# Nanobody variants against a Mytilus cystatin-A-like protein

The target was a cystatin-A-like protein from the mussel Mytilus, possibly one domain of a longer chain. The site spanned an N-terminal loop, the adjoining helix, and neighboring strands and loops.

Target sequence: MADIIIGGYEDEQRSDVEVQALVDNNPEMRTDVQRARHGIDPGHMTSLTYRRQIVAGTNFIVKVFTENNEYLLLFIFQSLPYTKEQPKLTSLRVTSAIETF

Starting nanobody: QVQLQESGGGLVQAGGSLRLSCAASGSGFDIINMGWYRQAPGKQRELLASINFSDSPYYADSVKDRFTISRDNAKNTVYLQINSLKPEDTAVYYCNSLLFEGLFDIKQYWGQGTQVTVSS

Co-folded model of the target and the binder:
């Protein structure tokens, strides 16, 4: 059984199609990133790695690569399915290819 | 180490088509995305199209109606179909890839480029 710490994040993993969809399928995600980046449009964002934390919903930290050759950590909250809400950017941090998180 | 090898460029008449190919070779890597850029003389290199590991393509607005990107994951190869070519499409076309080289070591590689020349 995997070690799940209530309120703790799982270990960093390579991205997958489900995590890429968190970034791609919410049109507000790119706009929210642009706002947090003081107007710098990230363009298409390719997810590289992530961590997740099971809460009432799921918190994600997603490392992405932007069209500006920048690396960002996106903090995203995905609410429970019954709410029918889109995943929401809760904060953002600039990072690098090699920085672990 | 990884090498990206482009092929399929050449001289073509305006209105014609070409299919460019780019294969990644080497060992110890996993492709995250692959894409195509071009650079005309005196111009900056511009992104044309890319496709990521989830097969979700991206296209620049300038080419989205004429260019199609596709990927063969088993061959680590990306293709760019370029249709309705115009003289202003004349450029060197470069393949690019972002990949894992090791567990979490992220690297970016470029090909040497292939010339596309469109004559009127």
């Amino acid at each position: 059984m995997a070690d799940i710490i209530i309120g703790g994040y799982e270990d960093e993993q390579r991205s997958d199609v489900e995590v890429q969809a968190l970034v791609d399928n919410n049109p507000e995600m790119r706009t929210d990133v642009q706002r947090a980046r003081h107007g710098i449009d990230p363009g298409h964002m390719t997810s590289l790695t992530y961590r997740r934390q099971i809460v009432a919903g799921t918190n994600f930290i997603v490392k992405v690569f932007t069209e500006n050759n920048e690396y960002l950590l996106l903090f995203i909250f995905q609410s429970l399915p019954y709410t029918k809400e889109q995943p929401k950017l809760t904060s953002l941090r600039v990072t690098s290819a090699i920085e672990t998180f | 180490q990884v090498q990206l090898q482009e092929s399929g460029g050449g001289l073509v008449q305006a209105g014609g088509s070409l299919r460019l190919s780019c294969a990644a070779s080497g060992s110890g890597f996993d492709i995250i995305n692959m894409g195509w850029y071009r650079q005309a003389p005196g111009k900056q290199r511009e992104l044309l199209a890319s496709i990521n590991f989830s097969d979700s393509p991206y296209y620049a607005d300038s080419v989205k109606d004429r260019f199609t990107i596709s990927r063969d994951n088993a061959k680590n190869t990306v293709y760019l179909q370029i249709n309705s070519l115009k003289p202003e499409d004349t450029a060197v076309y470069y393949c690019n890839s972002l990949l894992f080289e090791g567990l979490f070591d992220i690297k970016q590689y470029w090909g040497q480029g292939t010339q596309v020349t469109v004559s009127s």

All structures and changes in binding were computed predictions, with nothing measured at the bench. Residues are numbered sequentially along each chain, without an antibody numbering scheme. Mutations always belong to the nanobody, and each variant was compared with the parent sequence, the best design up to that point.

## CDR1 and the target's strands

F29S replaced a CDR1 phenylalanine that had no steady contact with the target. The variant was expected to be a stronger binder and became the parent sequence. S29 made no steady contact either, but I106 in CDR3 gained packing on target Y71 and A97 and a backbone hydrogen bond to A97, while F53 left target Q20. The benefit was presumably indirect.

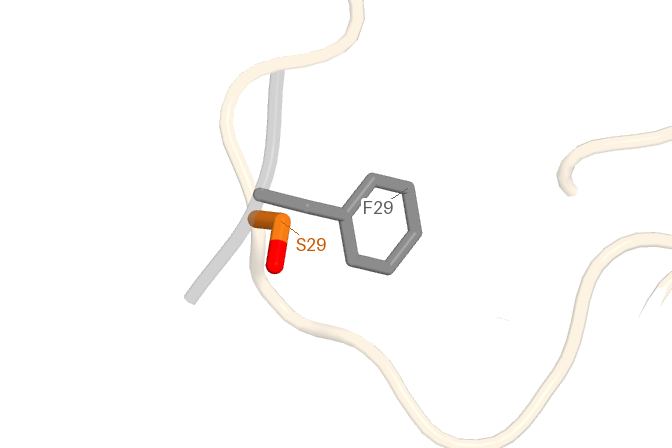
F29S, with the old side chain gray and the new one orange; target residues, blue in close-ups, are too distant to appear. Only one of the repeated predictions is pictured each time, with dashes for its possible hydrogen bonds; the text counts only contacts that most of the models share.

N33L changed a CDR1 asparagine that only grazed target T46. Predicted binding was essentially unchanged, and the parent sequence stayed. L33 packed on target F65 and F53 regained target Q20, but these contacts were apparently not enough to matter.

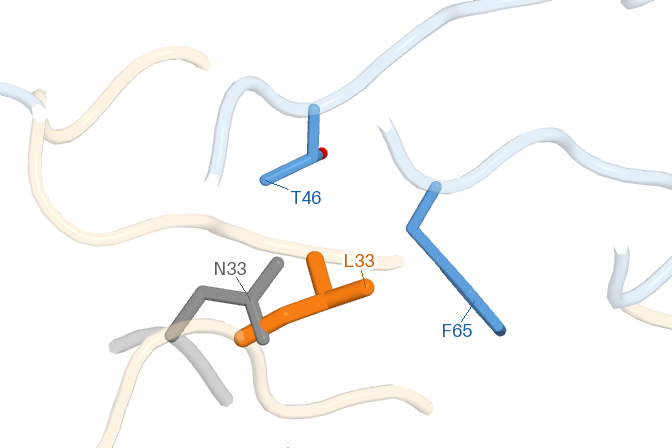
N33L beside target T46 and F65.

## CDR2 and CDR3 around target H44 and R14

Y58F+F100N+L103V altered Y58 in CDR2, which packed on target H44, and two CDR3 residues: F100 lay on target R14 and T49, and L103 made a backbone hydrogen bond to R14. A much weaker binder was expected. No reliable pose emerged, though losing the F100 ring was one plausible cause.

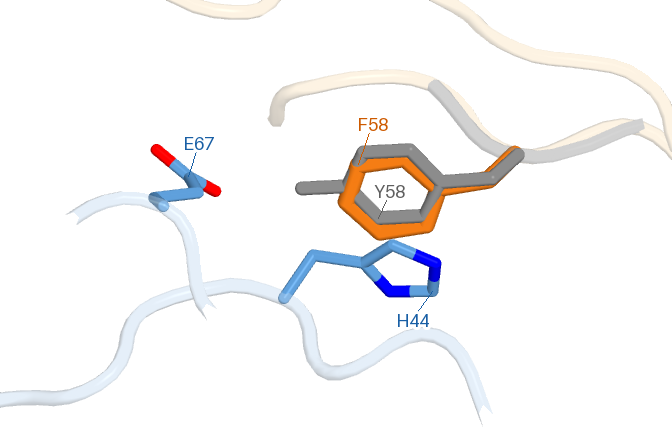
Y58F overlaid on the parent pose, with target H44 and E67.

Y58E+G102D+F104W changed the tyrosine on target H44, a glycine whose backbone bonded to target R14, and a phenylalanine covering target E12, Q13 and R14. This variant was also expected to bind far more weakly. Its placement was uncertain, but the added acids may have been repelled by target E67 and E12.

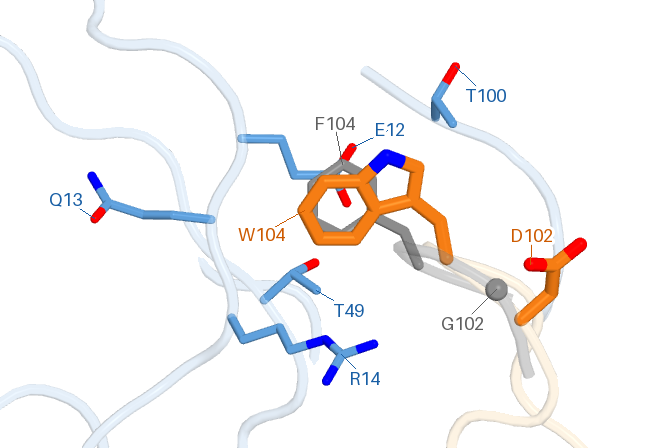
F104W and G102D near target E12, Q13, R14 and T49.

In S50I+S54T+I106L, the CDR2 serines had only brushed target H44 and V17, respectively, while I106 had packed on target L48, Y71 and A97. Predicted binding fell sharply. Without a dependable pose, the loss could not be traced to any one mutation.

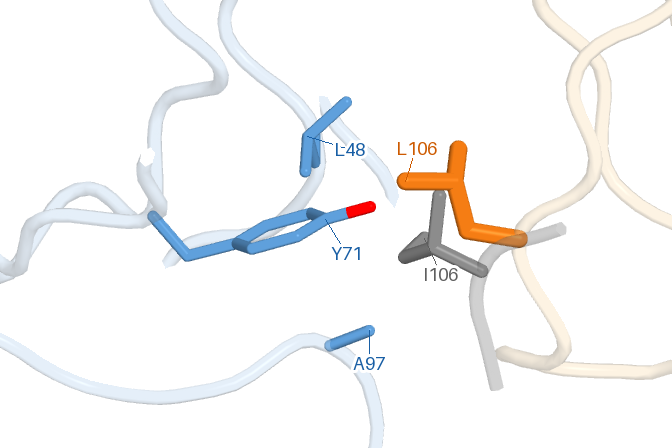
I106L with target L48, Y71 and A97.

S54E+L98A+F104W replaced the serine near target V17, a CDR3 leucine resting on target F65, and the ring over target E12 to R14. The expectation was a much weaker binder, with no trustworthy pose. Shortening L98 may have removed useful hydrophobic packing, although the other mutations could equally have contributed.

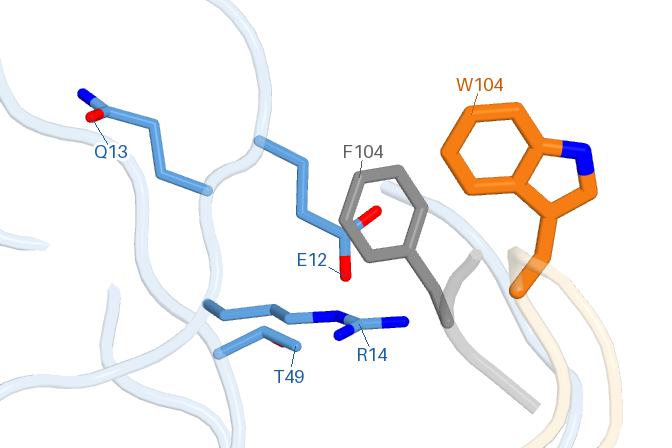
F104W overlaid on the parent pose, with target E12, Q13, R14 and T49.

D30K+S50G+D105F involved CDR1's salt bridge from D30 to target R14, the light touch of S50 on target H44, and the packing of D105 on target I98. The variant was expected to be a far weaker binder. F105 still met I98, but K30 and G50 had no steady partners, and I106 lost target A97. Reversing the charge beside an arginine probably contributed.

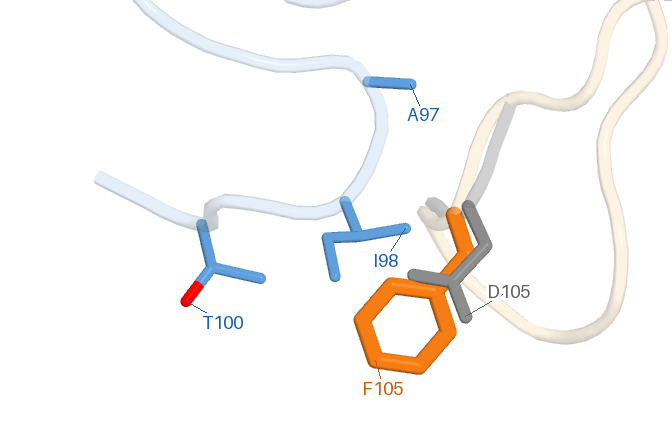
D105F beside target A97, I98 and T100.

F53M+L103V+I106W changed the CDR2 ring on target S15 and D16, the leucine bonded to target R14, and the isoleucine on target L48, Y71 and A97. Predicted binding dropped steeply. M53 added target V17, W106 hydrogen-bonded to Y71, and CDR2 gained hydrogen bonds. However, V103 scarcely reached R14, and L98, F100 and F104 lost target F65, T49 and R14, respectively. The bulky tryptophan may have unsettled CDR3.

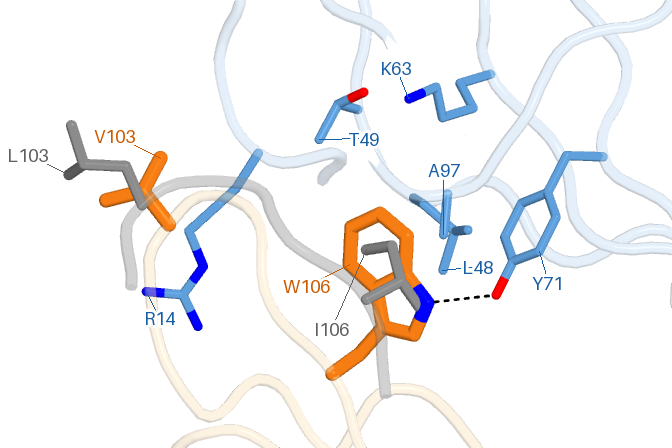
I106W and L103V with target R14, L48, Y71 and A97.

## The target's helix and N-terminal loop

N33L+S54A+P57I changed residues with little hold on the target: N33 grazed target T46, S54 grazed target V17, and P57 had no steady contact. The variant was expected to be a stronger binder and was adopted as the parent sequence. L33 packed on target F65, A54 settled on V17 and Q20 of the target helix, and I57 brushed target H44. N52 gained hydrogen bonds to target Q20 and T46, while I106 lost its backbone bond. Since N33L alone had made little difference, the gain probably required one or both CDR2 mutations.

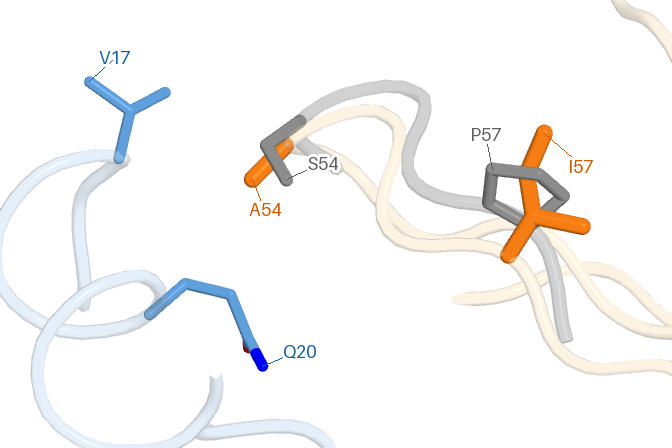
S54A and P57I near target V17 and Q20, with the old binder overlaid on the new pose.

L103Y replaced the leucine whose backbone bonded to target R14. The variant was expected to bind about as well as the parent sequence, which was retained. Y103 kept the bond, and F104 gained target T49. A main-chain contact could plausibly accommodate either side chain.

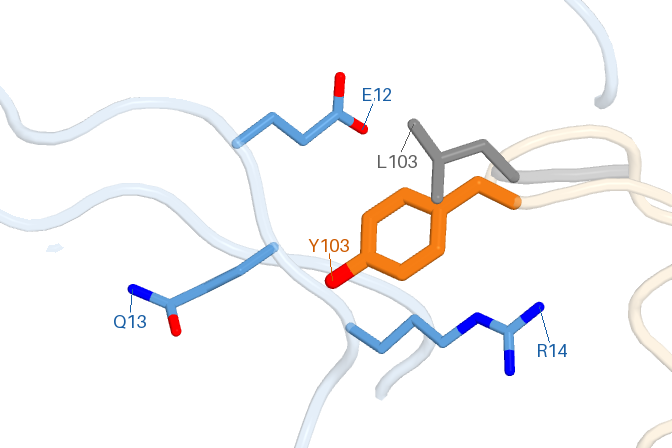
L103Y beside target E12, Q13 and R14.

F53Y+Y58S+F100D altered the rings on target S15 and D16, on target H44 and E67, and on target R14 and T49, respectively. A far weaker binder was expected. Y53 hydrogen-bonded to target S15 and S47, S58 bonded to E67, and D100 formed a salt bridge with R14. Yet the pose shifted, G102 and L103 lost their backbone bonds to R14, and I106 left target Y71. The new polar contacts apparently could not replace the original fit.

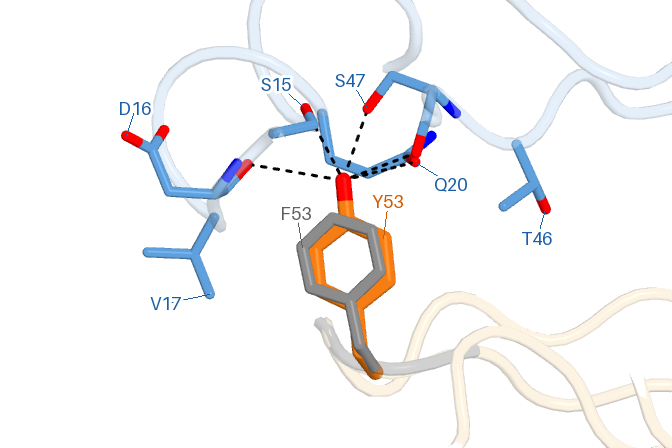
F53Y with target S15, D16, Q20 and S47.

D30N+S56F+L103R+I106Y changed the salt bridge and backbone bond to target R14, a CDR2 serine hydrogen-bonded to target D24 and H44, and the isoleucine on target L48, Y71 and A97. Predicted binding was much weaker, and no credible pose was found. Removing an acid and adding a base near R14 may have hurt, as may the loss of the serine hydroxyl.

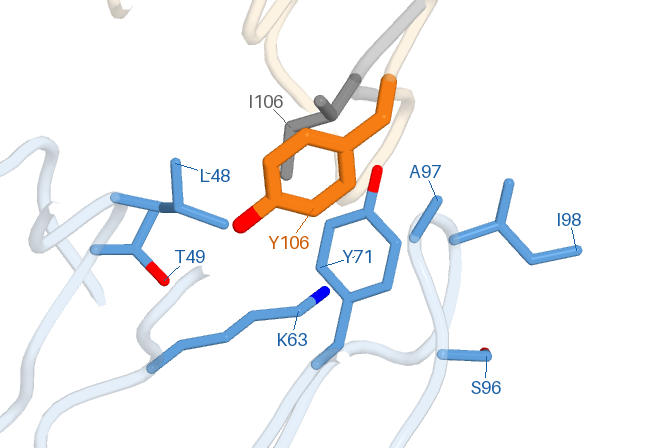
I106Y overlaid on the parent pose, with target L48, Y71 and A97.

## The surface around target F65, E67 and Y71

L33G+F104L+Q108P replaced the leucine on target F65, the ring over target E12 to R14, and a CDR3 glutamine skimming target F65 and N69. The variant was expected to be a weaker binder. G33 and P108 made no steady contacts, L104 no longer reached R14, and I106 lost target Y71. Reduced hydrophobic coverage was a likely reason.

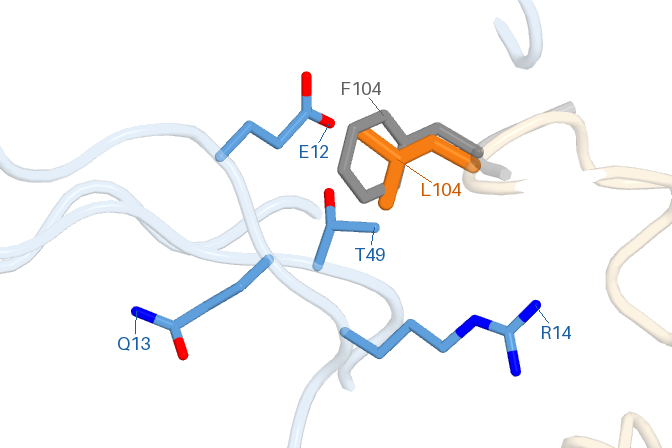
F104L with target E12, Q13, R14 and T49.

In S56V+L98F+L103H, the serine had bonded to target D24 and H44, L98 had packed on target F65, and L103 had bonded to target R14. Predicted binding weakened greatly. F98 stayed on F65 and F53 gained target V17, but V56 and H103 made only glancing contacts, and I106 lost target Y71. The missing hydrogen bonds may explain the decline, since valine has no hydroxyl to offer.

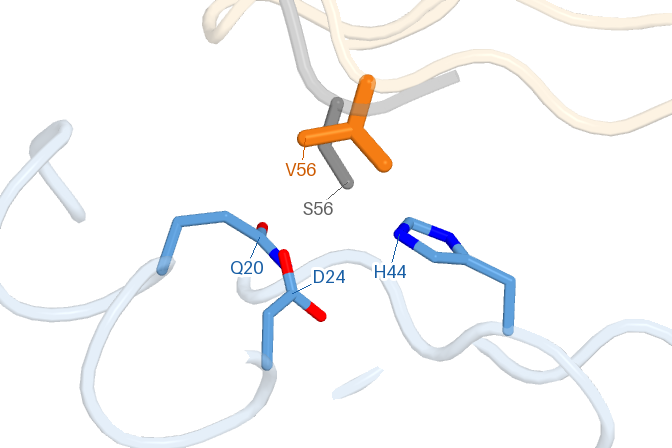
S56V facing target Q20, D24 and H44.

M34T+Y58K+L99V+I106P combined M34 in CDR1 and L99 in CDR3, neither steadily touching the target, with Y58 on target H44 and E67 and I106 on target L48, Y71 and A97. A stronger binder was expected, and this became the parent sequence. K58 kept H44 and formed a salt bridge with E67, despite the like charge of target R30 nearby. P106 retained the isoleucine's partners, F100 gained L48, and F104 gained target T49. T34 and V99 still had no steady contacts. The charge pair or a stiffer CDR3 could have helped, but neither was isolated.

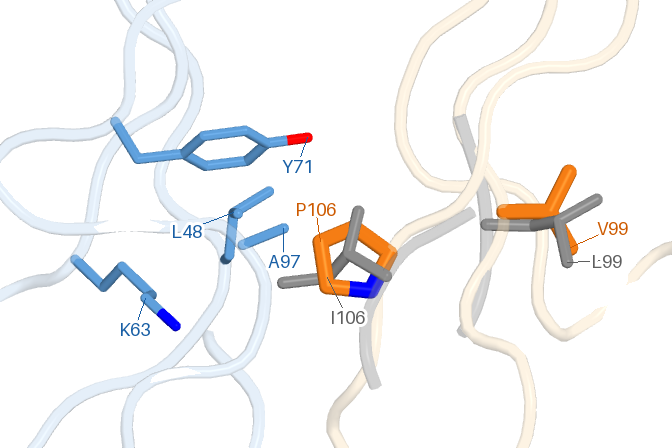
I106P and L99V with target L48, K63, Y71 and A97.

K58S+F104H+P106W+Q108Y changed the lysine paired with target E67, the ring over target E12 to R14 and T49, the proline on target L48, Y71 and A97, and the glutamine near target F65 and N69. The variant was expected to be a weaker binder. S58 hydrogen-bonded to E67, and Y108 packed on F65 and bonded to N69. However, H104 moved to target I98 and T100, W106 lacked Y71, I32 and F100 lost L48, and F100 lost T49. Those losses and the missing salt bridge probably outweighed the gains.

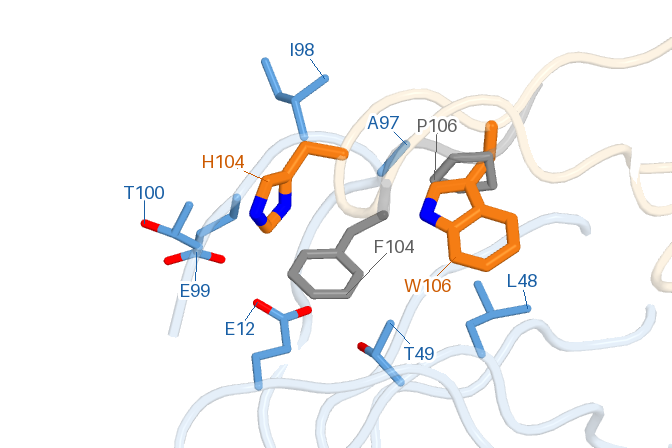
F104H and P106W with target E12, L48, T49, A97, I98 and T100.

## What the predictions favored

The best design carried F29S+N33L+M34T+S54A+P57I+Y58K+L99V+I106P. It was expected to be a much stronger binder than the starting nanobody, and its interface was modelled with confidence.

Final nanobody: QVQLQESGGGLVQAGGSLRLSCAASGSGSDIILTGWYRQAPGKQRELLASINFADSIKYADSVKDRFTISRDNAKNTVYLQINSLKPEDTAVYYCNSLVFEGLFDPKQYWGQGTQVTVSS

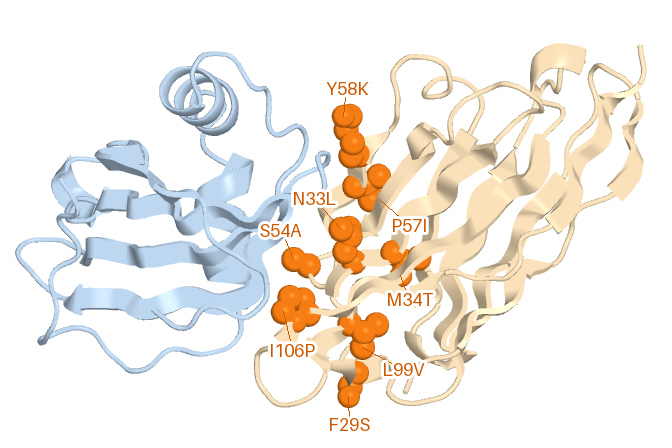
The final complex, with the target pale blue, the nanobody pale orange and the mutated side chains as orange spheres.

The predictions favored surrounding target R14 with an acid at binder position 30, phenylalanines at 100 and 104, and backbone hydrogen bonds from 102 and 103, where leucine and tyrosine both served. Target L48, F65, Y71 and A97 suited moderately sized nonpolar residues: binder I32, L33, L98 and P106. In CDR2, the favored arrangement placed F53 on target S15 and D16, a small alanine at 54 against the helix, hydrogen-bonding N52 and S56 toward target Q20, T46, D24 and H44, and lysine at 58 beside target E67.

The predictions argued against removing the acid at binder position 30, putting polar residues at 100, losing the hydroxyl at 56, replacing F104, or adding a large aromatic at 106. These cautions all came from combined mutations, so each remains tentative. New hydrogen bonds did not rescue variants that loosened CDR3's modelled hold on the target.